The starting design is a 70-residue helical minibinder, set against a stress responsive protein from Oceanospirillales. Its first, second and fourth helices lie across the target's helices, and its tail reaches down to the strands beneath.

Target sequence: MIRHVVLFKVRPEVAAADFNILMQEIADLESSVSGFISFEHGPNQTPETRDQGYNYGFVLTLASWVDLDAYQNNSRHQITGAKLIAACNSNYDGLLVFDMEV

Starting design: MFDILERIVKKYGLLAYVVAMYAIMLIAREAGEDVSEDKVKEPYAELDGDITYEEIKEIGKEWVKLAKHI

In silico complex, binder last:
């Protein structure tokens, strides 16, 4: 199984409800992406001081590396991705991707 | 397609909005959708600054590549 982890530096002016709409767009990909196991997302609630400005994140669980590749090539995902880049401070520099096999 | 982008981004960064619209237009066209470039050119004409439309397109192509990684 693959944990596809993405952390965001969401712009302070973006309302939580609006960002959640973008998260729902990813959640809705379950119907069109095979091997879509689970999707969890939310604000960074760490009491720690080492967040490096990442204030939001998600964890997408996929069955395989092949399923992750299919997700990455899905056009609806890519459209949502462009919206997410625009919603972040420093745009694409406001995102961090971490993939691990479990 | 563009309604959330207008609500979320246009108020806070017209440049990022225009770049995202171009990137989304490219993605949608590759998927077979008929998307008018006028939806990008209209807000581009409102940009105040030295950035050219060719520079918008270059950045937008980079955003298409990066959007895959999210």
């Amino acid at each position: 199984m693959i944990r596809h982890v993405v952390l965001f530096k969401v712009r302070p002016e973006v309302a939580a409800a609006d960002f959640n709409i973008l998260m729902q767009e990813i959640a809705d990909l379950e119907s069109s992406v095979s091997g879509f196991i689970s999707f969890e997302h939310g604000p960074n609630q760490t009491p720690e001081t080492r967040d490096q400005g990442y204030n939001y994140g998600f964890v997408l669980t996929l069955a395989s590396w092949v399923d992750l590749d299919a997700y990455q090539n899905n056009s609806r995902h890519q459209i949502t991705g462009a919206k997410l880049i625009a919603a972040c401070n420093s745009n694409y520099d406001g995102l961090l991707v971490f993939d691990m096999e479990v | 397609m563009f309604d959330i982008l207008e609500r979320i981004v246009k108020k806070y960064g017209l440049l990022a909005y225009v770049v995202a619209m171009y990137a989304i237009m490219l993605i949608a066209r590759e998927a077979g959708e008929d998307v008018s470039e006028d939806k990008v050119k209209e807000p581009y004409a409102e940009l105040d600054g030295d950035i050219t439309y060719e520079e918008i397109k270059e950045i937008g192509k980079e955003w298409v590549k990066l959007a895959k990684h999210i």

The binder's first helix runs past target E13, V14 and D18, while its second and fourth flank the target stretch from S75 to A86. Its last residue, I70, sits among target F8, F58, G81, L84, I85 and L95. Every structure and binding outcome here is computed, not measured. Each variant mutates the working design, the best binder so far.

Problem: What happens with Y to E at position 12 and I to L at position 24?

Solution: Predicted affinity falls sharply. Binder Y12 lay against target E13 and hydrogen-bonded to its backbone, whereas glutamate only grazes target R11. Leucine keeps isoleucine's contacts with target I79, A82 and K83. Trading a ring for a negative charge near E13 is the likelier cost, though neither mutation is tested alone.

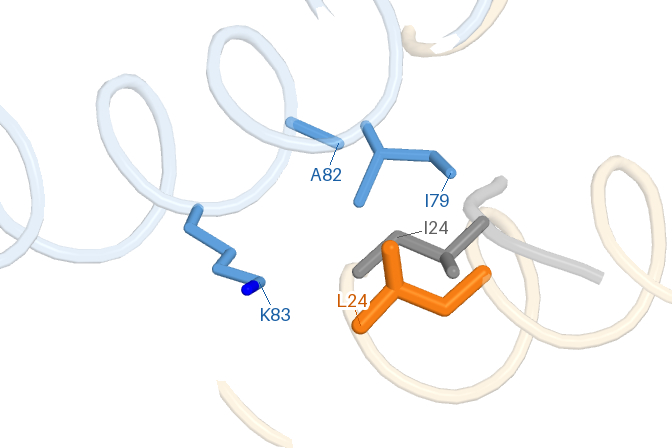
I to L at position 24 beside target I79, A82 and K83, with the old side chain gray, the new one orange and target residues blue. Dashes in these pictures mark polar contacts in a single prediction; the text counts only contacts that most of the models share.

Problem: How does the design take W to Y at position 63 with I to S at position 70?

Solution: The predicted affinity drops steeply. Serine hydrogen-bonds to target H77 but gives up isoleucine's packing in the hydrophobic pocket, probably a poor exchange. On the fourth helix, tyrosine keeps target I85 and A86 but misses N91, which tryptophan reached.

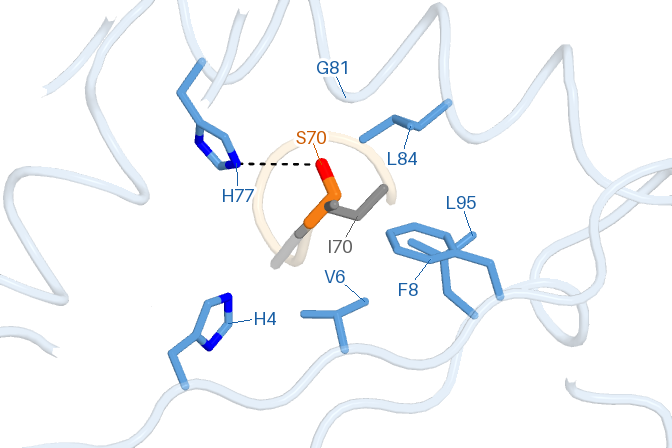
I to S at position 70, with target H4, F8, H77, L84 and L95.

Problem: What does A to N at position 16 do?

Solution: Predicted affinity holds about level. Like alanine, asparagine on the second helix only brushes target R11, A86 and N91. Its amide finds no steady partner, and the starting design stays.

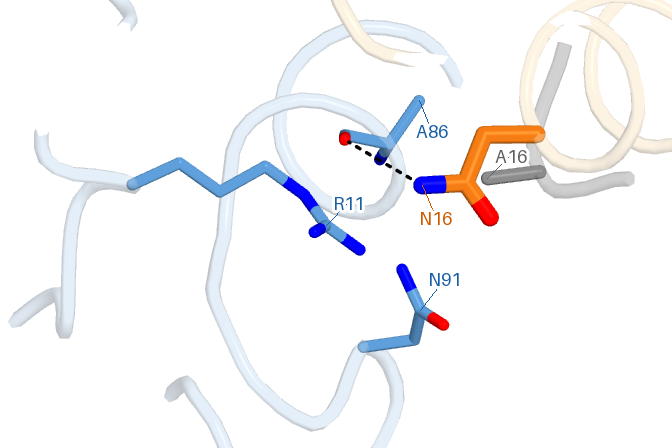
A to N at position 16, near target R11, A86 and N91.

Problem: What follows from I to K at position 8 and I to F at position 70?

Solution: There is a large fall in predicted affinity. Lysine forms a salt bridge with target D18 but leaves V14. Phenylalanine reaches target Y92 while losing F8, F58 and L84, which suggests that a flat ring cannot settle where branched isoleucine does.

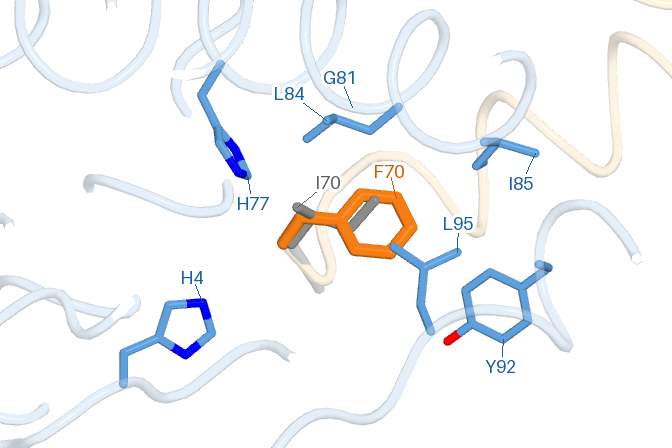
I to F at position 70, with target G81, L84, I85, Y92 and L95.

Problem: What about A to M at position 67?

Solution: Predicted affinity falls a long way. Binder A67 rests against target Q78 and G81. Methionine keeps these and adds A82, but binder I70 loses target L84. Glycine lets a neighbouring helix come very close, so a long side chain here probably pushes the tail out of position.

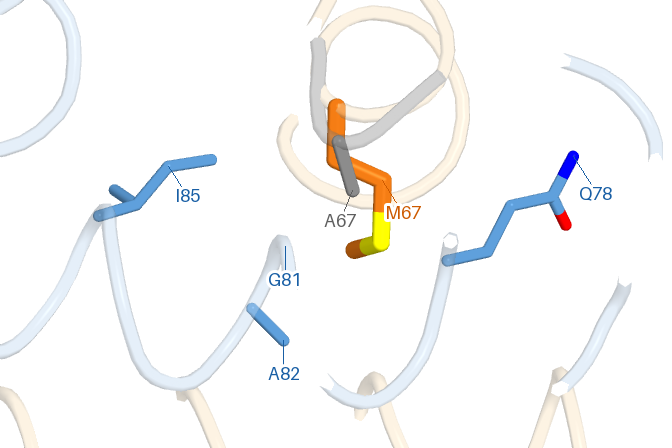
A to M at position 67, facing target Q78, G81 and A82.

Problem: Where do I to E at position 24 and I to Y at position 70 lead?

Solution: Predicted affinity falls heavily, and the binder has no reliable placement. The new contacts are therefore unknown. Plausibly, a charge suits the patch around target I79 and A82 poorly, and tyrosine is too bulky and polar for the tail's pocket.

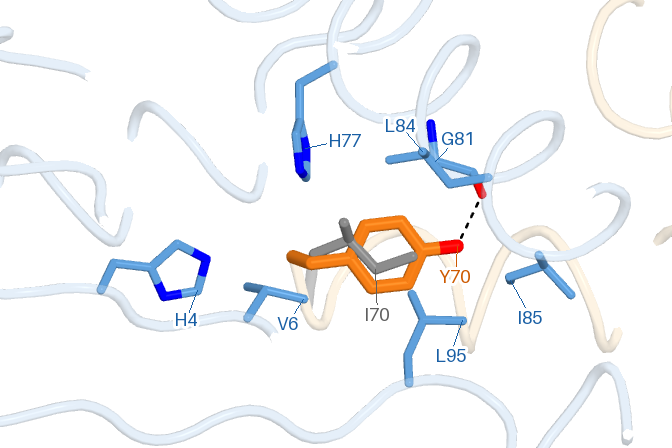
I to Y at position 70, with target H4, V6, L84, I85 and L95.

Problem: How do L to Y at position 5 and I to V at position 8 fare?

Solution: Predicted affinity is about unchanged, so neither is kept. Tyrosine leans on target K83 as leucine did, and valine holds D18 while losing V14. Binder R7 also loses its salt bridge, yet the fourth helix picks up target A82 and Q72, so gains and losses may cancel.

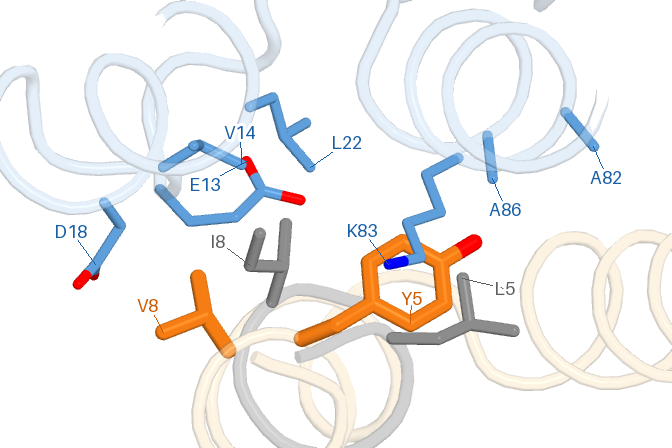
L to Y at position 5 and I to V at position 8, with target V14, D18 and K83.

Problem: What comes of A to R at position 67 and H to L at position 69?

Solution: A steep fall in predicted affinity, with no dependable model of the complex. Binder H69 had only skimmed target H4, V6 and V97. Given the methionine result, arginine crowding target G81 is the stronger suspect.

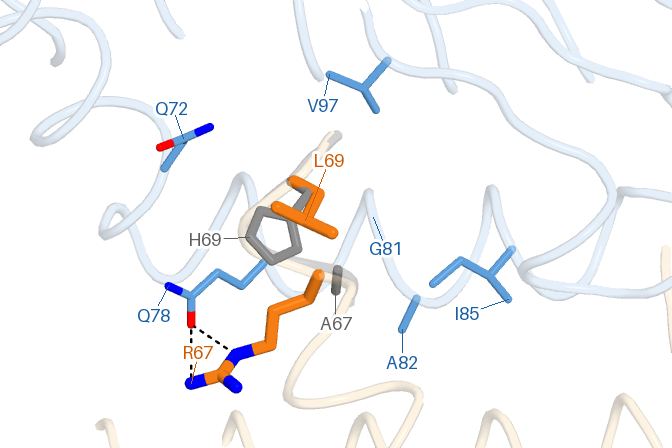
A to R at position 67 and H to L at position 69, with target Q78, G81 and V97.

Problem: What is the effect of I to T at position 27 and A to K at position 31?

Solution: Predicted affinity drops sharply, and the binder's position becomes uncertain. Binder I27 covered target S75, Q78 and I79, while A31 hardly met S75. Threonine's hydroxyl may weaken that nonpolar cover, though lysine could share the blame.

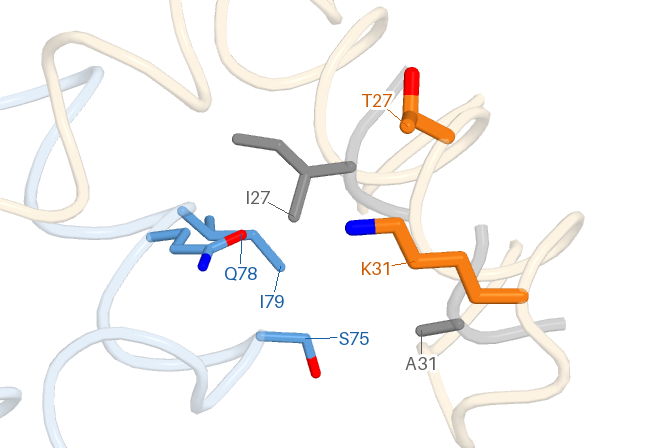
I to T at position 27 and A to K at position 31, by target S75, Q78 and I79.

Problem: And A to K at position 31 with W to R at position 63?

Solution: Predicted affinity falls. Lysine now rests on target S75, so it can be accommodated. Arginine keeps target I85 but loses A86 and N91, probably because a flexible, charged chain cannot cover the surface that tryptophan's broad ring does.

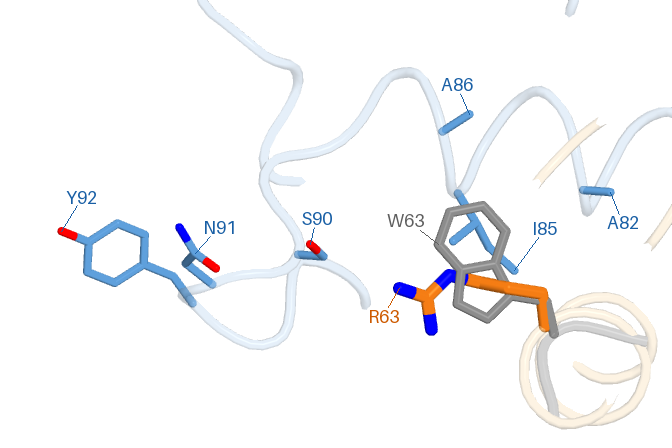
W to R at position 63, with target I85, A86 and N91.

Problem: What happens with A to S at position 16 and L to A at position 66?

Solution: Predicted affinity rises, and this variant becomes the working design. Serine hydrogen-bonds to target R11 and N91, which alanine only approached. A short hydroxyl seems to fit where asparagine's amide found no partner. Binder A66 still touches target Y92, as leucine did, and the credit cannot be divided between the mutations.

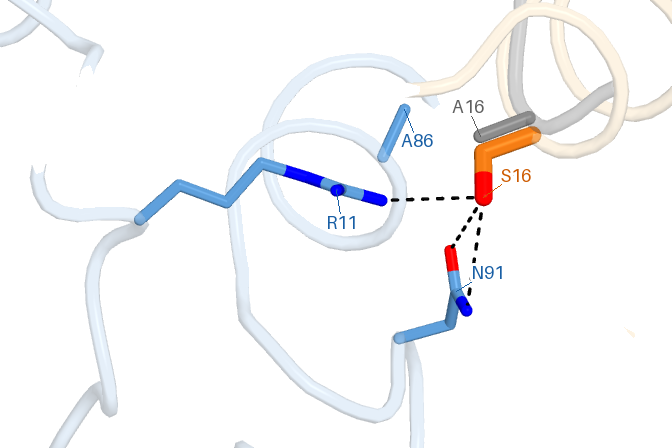
A to S at position 16, with target R11, A86 and N91.

Problem: What does R to K at position 7 do?

Solution: Predicted affinity rises, and lysine is carried forward with S16 and A66. It packs against target D18 and forms a salt bridge, just as arginine did, while binder S16 gains contact with target A86. A small shift in seating may help, but the contacts explain little.

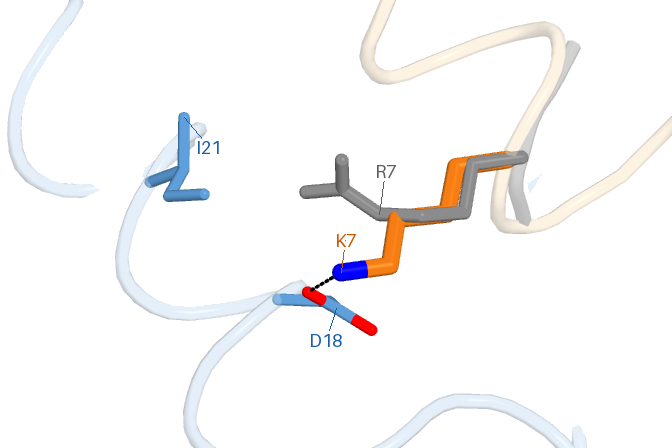
R to K at position 7, beside target D18 and I21.

Problem: How do S to T at position 16 and I to V at position 27 compare?

Solution: Predicted affinity barely moves, and the working design stands. Valine keeps target S75, Q78 and I79. Threonine touches target A86 but loses the hydrogen bonds to R11 and N91, so those bonds appear dispensable, at least in this pairing.

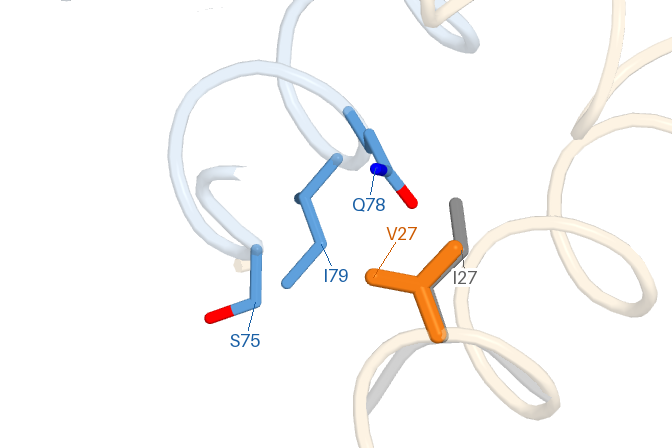
I to V at position 27, against target S75, Q78 and I79.

Problem: What about V to F at position 9 and Y to F at position 12?

Solution: Predicted affinity declines. Binder V9 sat against target A86, but phenylalanine finds no stable contact, perhaps for lack of room. At position 12, removing the hydroxyl leaves the ring only grazing target E13. Both changes loosen the first helix's contact.

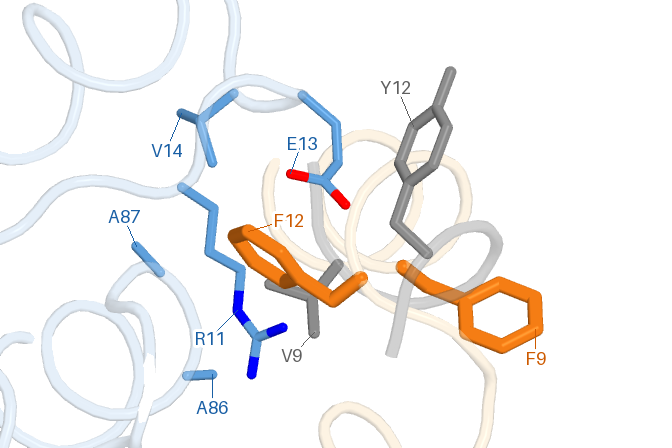
V to F at position 9 and Y to F at position 12, near target E13 and A86.

Problem: What results from W to Y at position 63 and A to W at position 67?

Solution: Predicted affinity plunges, and no trustworthy complex emerges. Tyrosine at 63 was compatible with a defined complex earlier, which points toward tryptophan at 67. Its ring is probably far too large for the space beside target Q78 and G81.

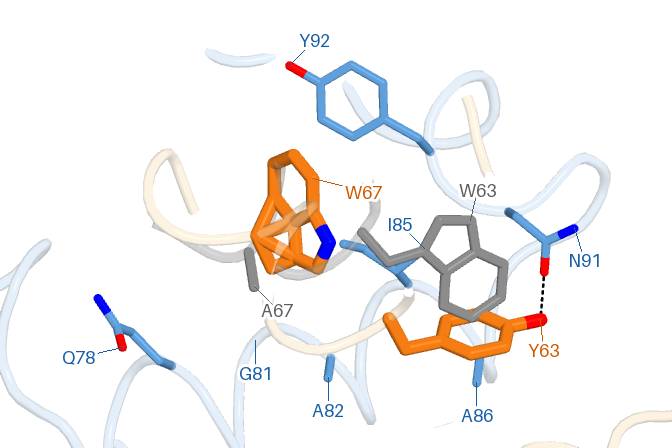
W to Y at position 63 and A to W at position 67, with target G81, I85, A86 and N91.

Problem: How does the design respond to A to L at position 20 and K to R at position 68?

Solution: Predicted affinity falls steeply. Leucine presses on target A82 and K83, where alanine had little contact. Arginine leaves target Q78 for a salt bridge with D69, packing with Q72 and a hydrogen bond to N73. Meanwhile binder M1, I4 and I8 lose contacts, so these additions may tilt the binder off its seat.

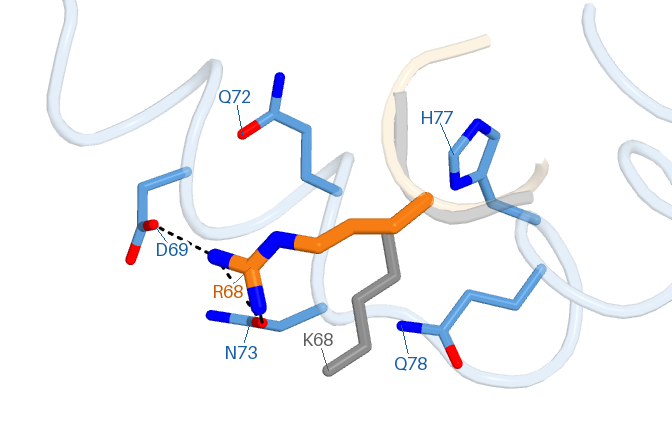
K to R at position 68, with target D69, Q72, N73 and Q78.

Problem: What follows from I to R at position 8 and A to L at position 66?

Solution: The fall in predicted affinity is large. Arginine reaches target I21 and forms a salt bridge with D18, but leaves V14, and binder M1 and I4 lose contacts. Leucine meets target Y92 as alanine did. Since the earlier valine variant lost V14 without harm, the long charged chain is the likelier problem.

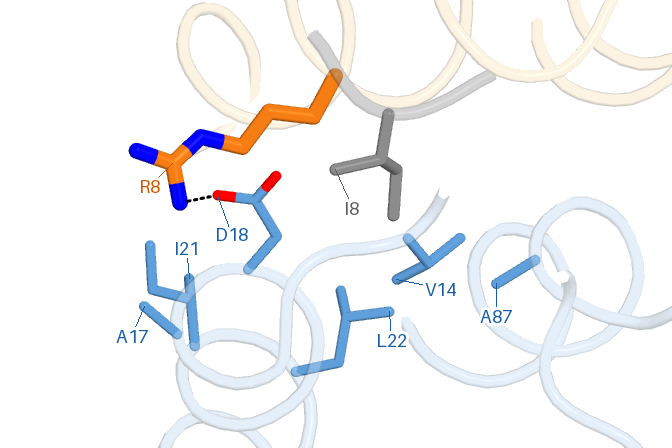
I to R at position 8, with target V14, D18 and I21.

Problem: What do I to V at position 24 and A to L at position 66 do?

Solution: Predicted affinity falls. Valine keeps target I79 but no longer reaches A82 or K83, while leucine again touches target Y92. Position 24 seems to need isoleucine's extra length, although the mutations are not separated.

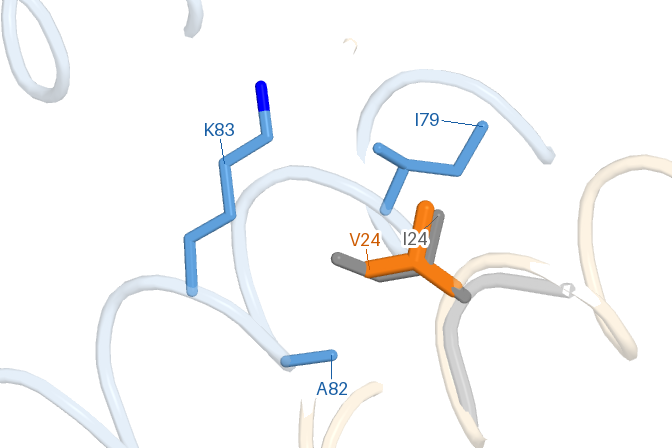
I to V at position 24, by target I79, A82 and K83.

Problem: What happens with A to L at position 66 and H to F at position 69?

Solution: Predicted affinity rises, and both mutations are kept. Leucine retains target Y92. Phenylalanine, like histidine, only skims target H4, Q72 and V97, but also approaches Y92, which binder I70 now packs against. A more hydrophobic tail may settle better here, though neither mutation can claim the gain alone.

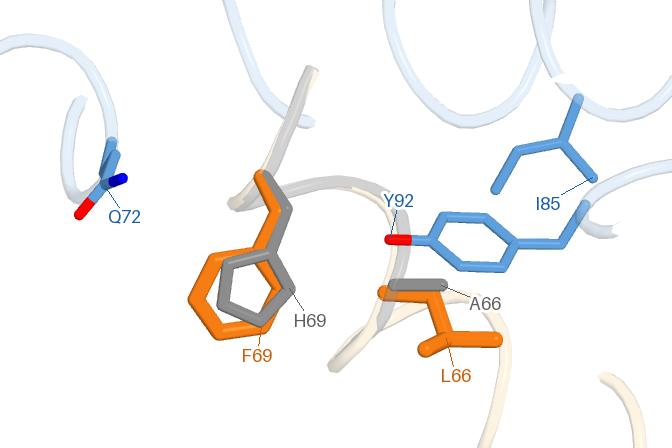
A to L at position 66 and H to F at position 69, with target Q72, I85 and Y92.

That last variant is the best overall, with a confidently modelled interface and far higher predicted affinity than the start. It carries R to K at position 7, A to S at position 16 and H to F at position 69, with position 66 back to leucine.

Final design: MFDILEKIVKKYGLLSYVVAMYAIMLIAREAGEDVSEDKVKEPYAELDGDITYEEIKEIGKEWVKLAKFI

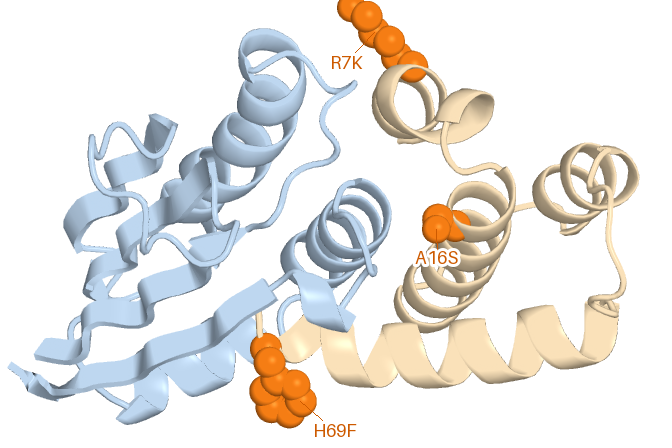
The final complex, with the target pale blue, the binder pale orange and side chains that differ from the start as orange spheres.

The predictions favor a binder that fits closely around the target helix bearing G81, I85 and A86. They favor isoleucine at binder position 70 for the hydrophobic pocket, alanine at 67 against target G81, and tryptophan at 63 across target I85, A86 and N91. On the second helix, they favor isoleucine at 24, isoleucine or valine at 27, and a small hydroxyl-bearing residue at 16. The first helix does best with lysine at 7 facing target D18, compact nonpolar residues at 8 and 9, and tyrosine at 12. Leucine at 66 with phenylalanine at 69 suits the area near target Y92.

The clearest thing to avoid is bulk at 67. With less certainty, since these came in paired mutations, the predictions also disfavor rings or serine at 70, charges at 8, 12, 24 and 63, and new salt bridges gained at the expense of existing packing.